The chemical problem at this site is how to cover a mixed surface, where aromatic and aliphatic side chains on helices lie beside carboxylates and exposed loop backbone. A binder has to bury the greasy parts without paying too much for taking water away from the polar ones. The target is a cupin from Actinomycetes, and the design is an 88-residue minibinder. All structures and binding effects here are inferred by computation, and none has been measured.

Target sequence: MTTTAPVFRSATDDVVGNERASMHLLFDASDTAGALSSLEVRLDAGVDGAAPHFHRQSSEMFYVIEGGLRLMAGDEIVTVEAGAAVSIPRLMPHAFGAVPDAAARVLIVLTPGVERFEYFRLLSRIQAGEATFEELAAAQEPYDNHFVDAPAWWSDRQSSRG

Starting binder: GKFFILSDDLSPEEKRELMKEIIRVMYEMFEEGLAKLGDEPEEDRARKRRLADELIRLFREAYEAGDWQGFKLYIRMAVYFFFQLFGN

Computed backbone of the complex, before any changes:
């Protein structure tokens, strides 16, 4: 017999990344029987978050807790202030980072959930020199993360570095 | 920034020539980024050099194999990681 119980995450559990960019991994898909997955991202001012990509299986909500988030949603690049939210449908390319003059904290919820926390840990290990880009290439399909070209996004990030 | 159009509509010869040019540009960008690291700890400089070298190797392997789809994927990764390693 399986009992359904709430899952608890403390403020310090399961944090990956570094002082400039970190992810608090809240609920993976298995924690919610596939209903959702969720994480909080913290970025220092001007620091990039996710590169341009899309998901085949999940819609994604961004809710900005603090500061300001620069976000690409399809053909649009917008600034999302604290208290505001954006919904990204399946297959829509997106990317984000902190605005150049403020840090950002953002809650991200994906529905349905895909088991993806090991993908985020892989990204962290690559940054640390502990895993390979070949592993990241192989991870795209299993984790439903598909990088895309987005020259307008990168131009926006470069011009904001002024 | 130098950004290239990675169209699937190019001929095989055009793709091959574009891959060569992109490899040259990416190599120059990574070398410039590495040269600007200054007095960062040796462990950090060595790590960033290894990551850059791995990406350059992957570009060249995809080029030699004629693997256009793999090449595009590695370039997308490399642009992102360039900003992560050398941005700010």
């Amino acid at each position: 017999m399986t009992t359904t119980a709430p899952v608890f995450r403390s403020a310090t559990d399961d944090v990956v990344g570094n002082e400039r960019a970190s992810m608090h991994l809240l609920f993976d898909a298995s924690d919610t029987a596939g209903a959702l997955s969720s994480l909080e991202v913290r970025l220092d001012a001007g620091v990039d978050g996710a590169a341009p990509h899309f998901h085949r299986q999940s819609s994604e909500m961004f809710y900005v807790i603090e500061g300001g988030l620069r976000l690409m949603a399809g053909d649009e690049i917008v600034t999302v202030e604290a208290g505001a939210a954006v919904s990204i449908p399946r297959l829509m390319p997106h990317a984000f980072g902190a605005v150049p003059d403020a840090a950002a904290r953002v809650l991200i919820v994906l529905t349905p959930g895909v088991e993806r926390f090991e993908y985020f840990r892989l990204l962290s290990r690559i940054q640390a020199g502990e895993a390979t880009f070949e592993e990241l290439a192989a991870a795209q399909e299993p984790y439903d993360n598909h990088f895309v070209d987005a020259p307008a996004w990168w131009s926006d990030r470069q011009s904001s570095r002024g | 920034g130098k950004f290239f159009i990675l169209s699937d509509d190019l001929s095989p010869e055009e793709k091959r020539e574009l891959m060569k040019e992109i490899i040259r540009v990416m190599y120059e960008m990574f070398e410039e980024g590495l040269a600007k690291l200054g007095d960062e700890p040796e462990e950090d400089r060595a790590r960033k050099r290894r990551l850059a070298d791995e990406l350059i190797r992957l570009f060249r392997e995809a080029y030699e194999a004629g693997d256009w789809q793999g090449f595009k994927l590695y370039i997308r990764m490399a642009v992102y990681f360039f900003f992560q390693l050398f941005g700010n």

In the starting model, binder helix 3 runs across the site, reaching target Phe133, Phe147 and Trp154. Helix 2 lies by target Phe133 and Glu134, and the N-terminal loop by target Asp149 and Pro151. Each step makes one binder mutation in the incumbent, meaning the best design so far.

Step 1 is Phe3Leu, and binding-wise the variant is predicted to be about unchanged. In the N-terminal loop, Phe3 rests against target Pro151, Trp154 and Gln158, whereas the smaller leucine reaches only Pro151. The ring's extra reach seems to be worth little in this background. The starting design remains the incumbent.

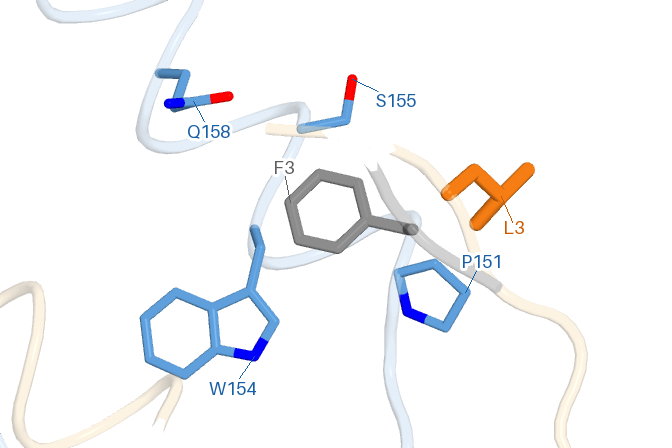
Phe3Leu beside target Pro151, Trp154, Ser155 and Gln158, with the old side chain in gray, the new one in orange and target residues in blue. These views use one predicted model apiece and draw its polar contacts as dashes; the discussion ignores those that don't recur across predictions.

Once Leu73Tyr is in the sequence, at step 2, affinity is expected to be far lower. Leu73, on helix 3, fits against target Ala137, Gln140 and Phe147. The tyrosine variant cannot be placed reliably on the target, so there are no new contacts to read. A long, rigid phenol may simply not fit where leucine does, and Leu73 is kept.

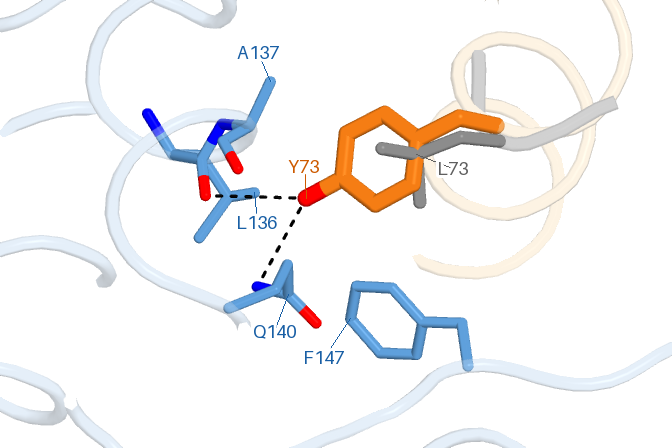
Leu73Tyr with target Leu136, Ala137, Gln140 and Phe147.

With Phe3Asn in place at step 3, the target is predicted to be engaged about as well as by the incumbent. Like leucine, asparagine holds on to target Pro151 and gives up Trp154 and Gln158. Since a polar amide also serves, the starting design apparently depends little on hydrophobic burial here. The mutation is not carried forward.

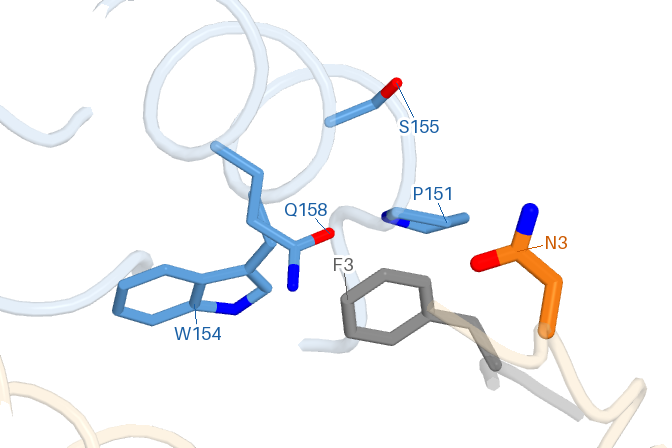
Phe3Asn with target Pro151, Trp154, Ser155 and Gln158.

For Arg76Asp, step 4, the modelled interface binds worse. Arg76 on helix 3 forms a salt bridge with target Asp149, donates a hydrogen bond to the Phe147 backbone, and lies along Phe147 and Val148. Aspartate still touches those two residues, but loses both polar interactions and brings a negative charge close to Asp149. Trading attraction for repulsion is the likely cost, and the arginine stays.

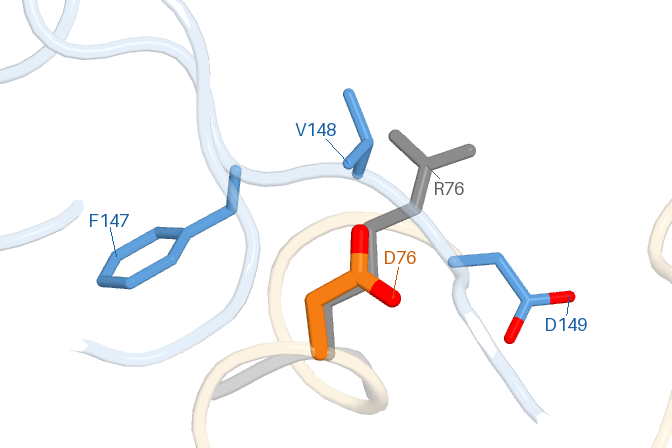
Arg76Asp with target Phe147, Val148 and Asp149.

Step 5, Gln84Leu, is computed to be strongly affinity-enhancing. Gln84 on helix 3 hydrogen-bonds to target Gln127 and the backbone of Asp48, while leucine just leans against Gln127. New packing appears elsewhere: binder Phe3 with target Ser155, binder Tyr80 with target Phe147, and binder Phe83 with target Arg157. Interface hydrogen bonds often barely repay the cost of dehydrating an amide, so a helix-friendly leucine may be cheaper to bury and let its neighbours settle closer. This variant becomes the incumbent.

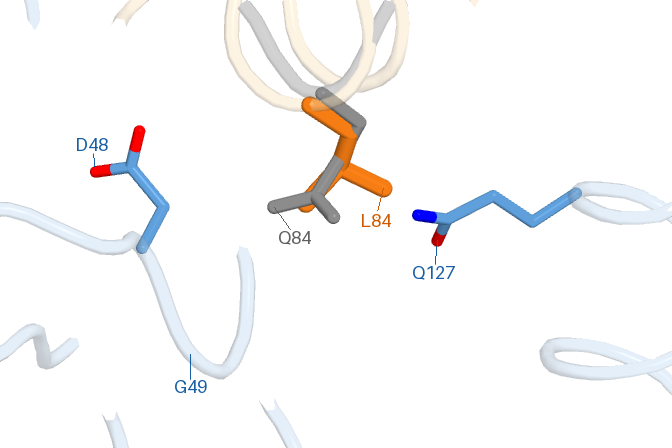
Gln84Leu with target Asp48, Gly49 and Gln127.

Step 6 is Asn88Ala, and predicted binding is essentially unchanged. The binder's C-terminal asparagine hydrogen-bonds to target Arg161, whereas alanine sits against target Gly46 and Val47. The backbone of binder Gly1 also gains a hydrogen bond to target Gln158. These exchanges at the chain ends seem to balance, and the incumbent stands.

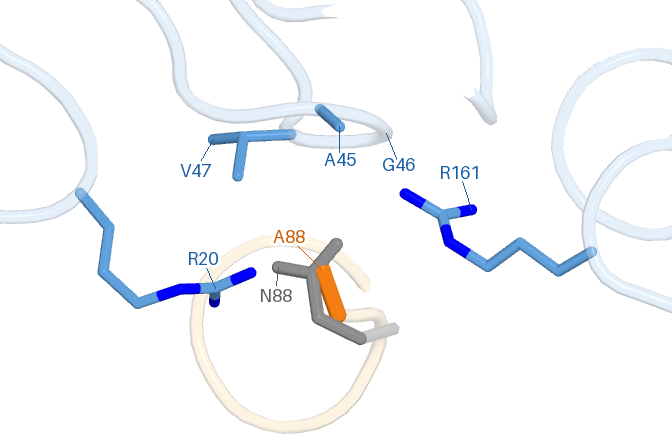
Asn88Ala with target Arg20, Ala45, Gly46, Val47 and Arg161.

Once Leu6Phe is introduced in step 7, affinity is expected to stay about the same. Either residue at this loop position touches target Asp149 and hydrogen-bonds to it through the binder backbone, which needs no particular side chain. The bond from binder Gly1 to target Gln158 appears again, without evident benefit. Leu6 is retained.

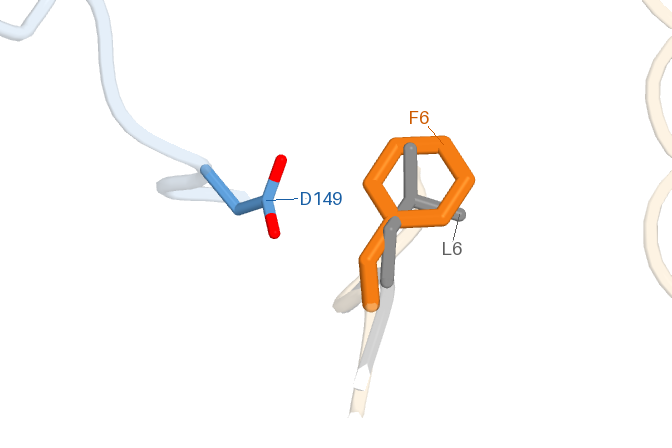
Leu6Phe with target Asp149.

With Met77Ile in place at step 8, the model engages the target about as well as the incumbent does. Met77, midway along helix 3, contacts target Leu136, Ala137 and Phe147. Isoleucine keeps these and adds target Phe133, which binder Tyr74 now also reaches, while binder Leu6 stops packing against target Asp149. The patch appears to accept another aliphatic side chain of similar volume, but the incumbent is unchanged.

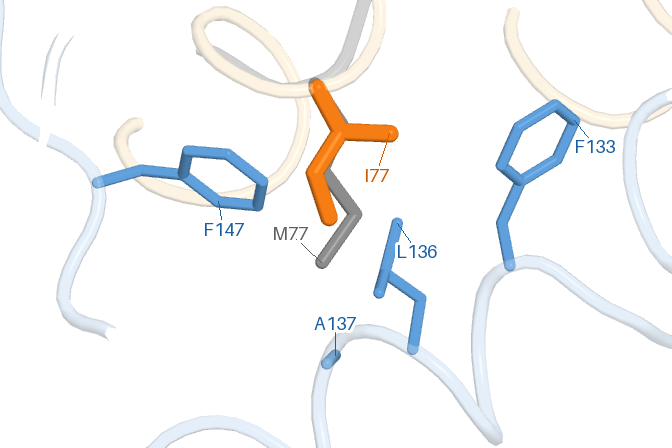
Met77Ile with target Phe133, Leu136, Ala137 and Phe147.

For Glu43Asp, step 9, the interface is predicted to bind no differently. Neither residue at this helix 2 position makes lasting contact with the target, and the charge is conserved, so there is little for the target to sense. Glu43 stays.

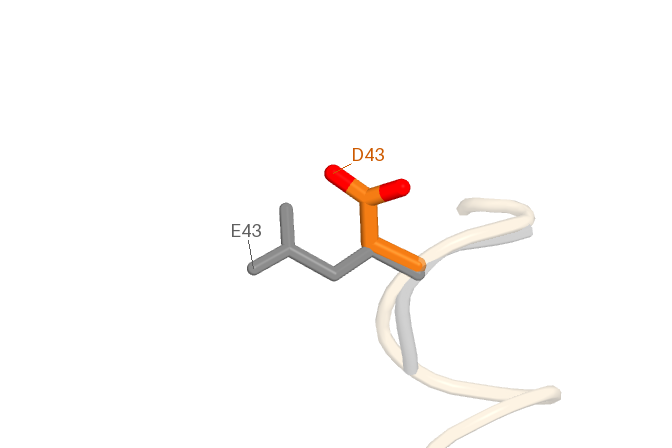
Glu43Asp, with no target residue near enough to be drawn.

Step 10, Met77Trp, is computed to be severely affinity-lowering. Methionine nestles against target Leu136, Ala137 and Phe147, but the tryptophan variant yields no trustworthy bound arrangement. Given that isoleucine is tolerated, the probable trouble is the size and stiffness of the indole, since being hydrophobic helps only if the side chain fits. The mutation is dropped.

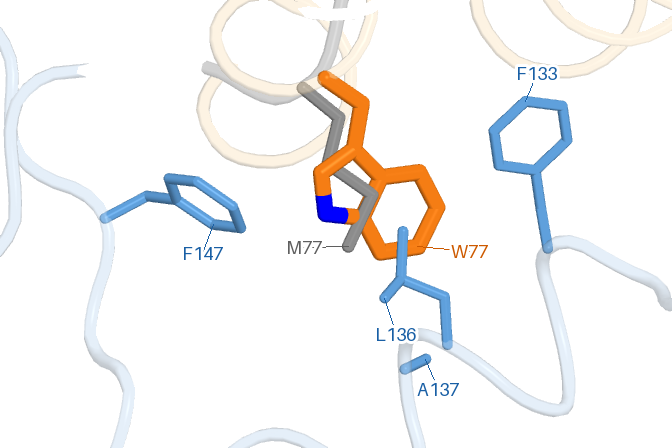
Met77Trp with target Phe133, Leu136, Ala137 and Phe147.

Step 11 is Phe81Val, and predicted binding is greatly impaired. From helix 3, the phenyl ring spans target Ile126, Gln127 and Phe133, of which valine reaches only Phe133. Binder Leu51 also loses target Gln127, binder Tyr74 loses target Ala137, and binder Tyr80 loses its hydrogen bond to the backbone of target Gly49. Such scattered losses suggest that the ring seats both helices as well as filling its own space. Phe81 is kept.

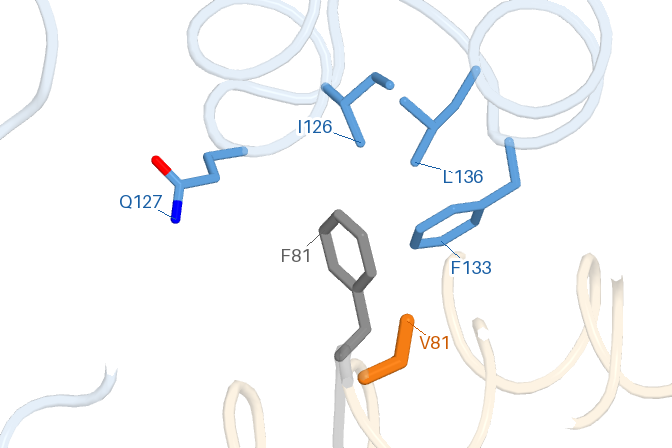
Phe81Val with target Ile126, Gln127, Phe133 and Leu136.

Once Val79Arg is in the sequence, at step 12, expected affinity is far lower. Both side chains touch target Trp154 from helix 3, but the surroundings change. Binder Ile5 leaves target Pro151, the backbone of binder Leu6 loses its hydrogen bond to target Asp149, and binder Tyr74 leaves target Ala137, although binder Glu54 gains target Thr132. Arginine can stack well on tryptophan, yet here its length and charge plausibly dislodge the binder's N-terminal loop. Val79 remains.

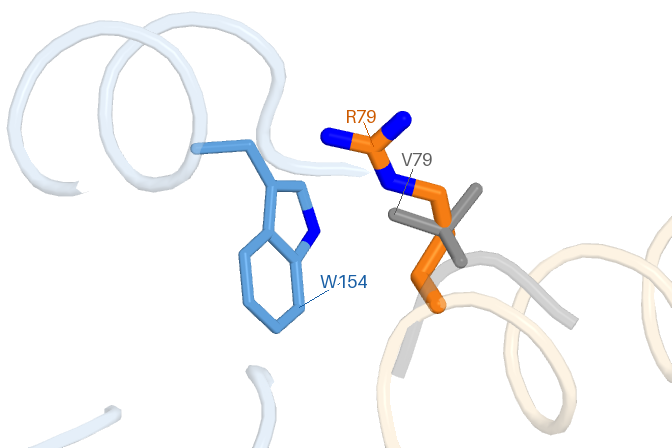
Val79Arg with target Trp154.

With Phe3Val in place at step 13, the target is predicted to be engaged worse than by the incumbent. Phe3 now covers target Pro151, Trp154, Ser155 and Gln158, and valine holds none of them steadily. Binder Ile5, Leu6 and Tyr74 lose the same interactions as in step 12. Helix 2 gains packing, Leu51 on target Ile126 and Glu54 on target Thr132, but its Glu61 approaches the like-charged target Glu134.

Leucine and asparagine at position 3 both retain target Pro151, so beta-branched valine may be less able to keep the loop seated. However, those variants lack Gln84Leu, and the difference could also come from the background. Phe3 stays.

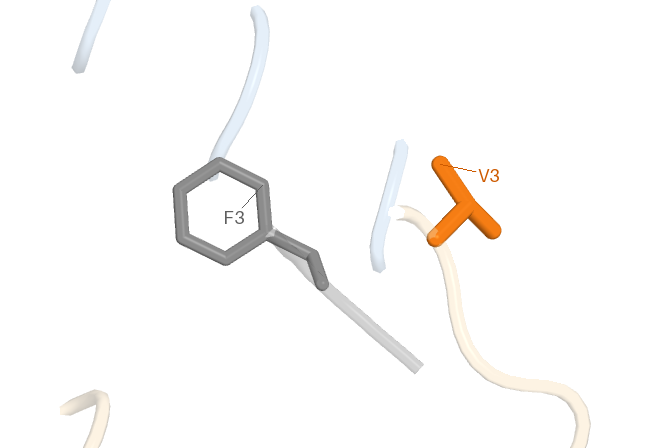
Phe3Val, with the old binder laid onto the new pose and no target residue near enough to be drawn.

For Ile75Tyr, step 14, the modelled interface binds better. Ile75 on helix 3 has no persistent target contact, and tyrosine only grazes target Asp149. Binder Gly1 gains its backbone hydrogen bond to target Gln158, while binder Leu6 loses its packing against Asp149. These contacts do not explain the gain, especially as the Gly1 bond also appears in neutral steps. Tyrosine might brace the binder's own structure, though that is a guess. This variant becomes the incumbent.

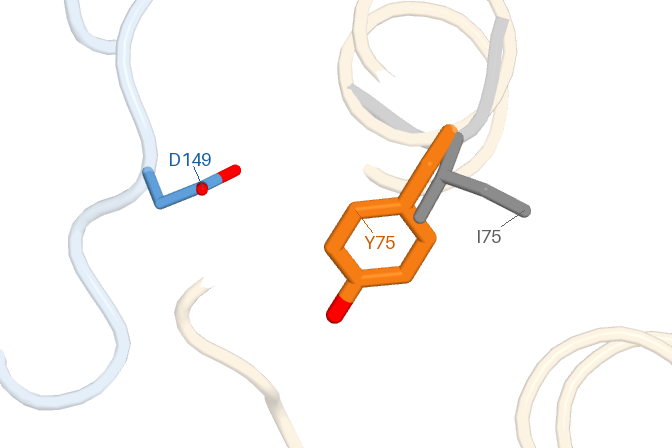
Ile75Tyr with target Asp149.

Step 15, Gly87Asp, is computed to be affinity-preserving. In the binder's C-terminal loop, the Gly87 backbone hydrogen-bonds to target Arg20. Aspartate instead lies against target Arg161 and forms a salt bridge with it, but also comes near the negative target Asp48. The gains and losses probably cancel, and the mutation is not adopted.

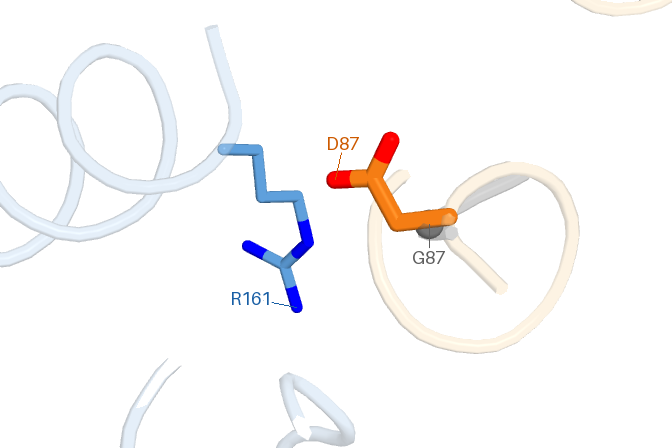
Gly87Asp with target Arg161.

The best design overall is Ile75Tyr/Gln84Leu, which has a confidently modelled interface and is predicted to bind far better than the start.

Final binder: GKFFILSDDLSPEEKRELMKEIIRVMYEMFEEGLAKLGDEPEEDRARKRRLADELIRLFREAYEAGDWQGFKLYYRMAVYFFFLLFGN

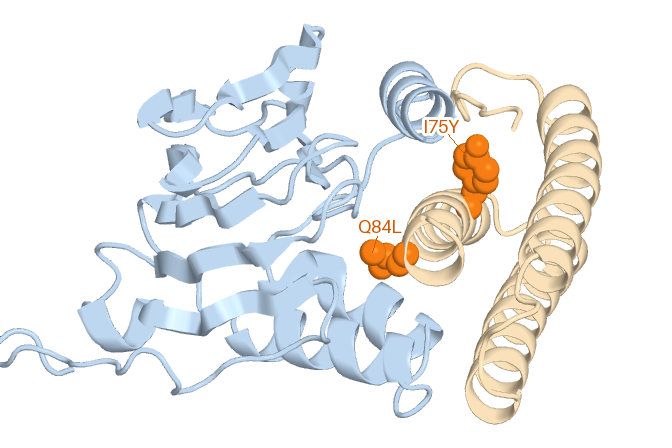
The whole final complex, with the target in pale blue, the binder in pale orange and the side chains from Ile75Tyr/Gln84Leu as orange spheres.

For this target, the predictions favor a well-fitted, largely hydrophobic face on binder helix 3. That means a large ring at 81 over target Ile126 and Phe133, leucine at 73, methionine or isoleucine at 77, compact valine at 79 against target Trp154, and leucine in preference to glutamine at 84. They also favor arginine at 76, paired with target Asp149, and tyrosine at 75 for reasons that remain unclear. Binder Tyr80, Phe83 and the helix 2 leucines around target Phe133 belong to the modelled interface too, but no step tests them.

The changes to avoid, by the same predictions, are bulky aromatics at 73 or 77, a small residue at 81, a negative charge at 76, arginine at 79 and valine at 3. Positions 6, 43, 87 and 88 tolerate the substitutions tried, with no predicted gain in binding.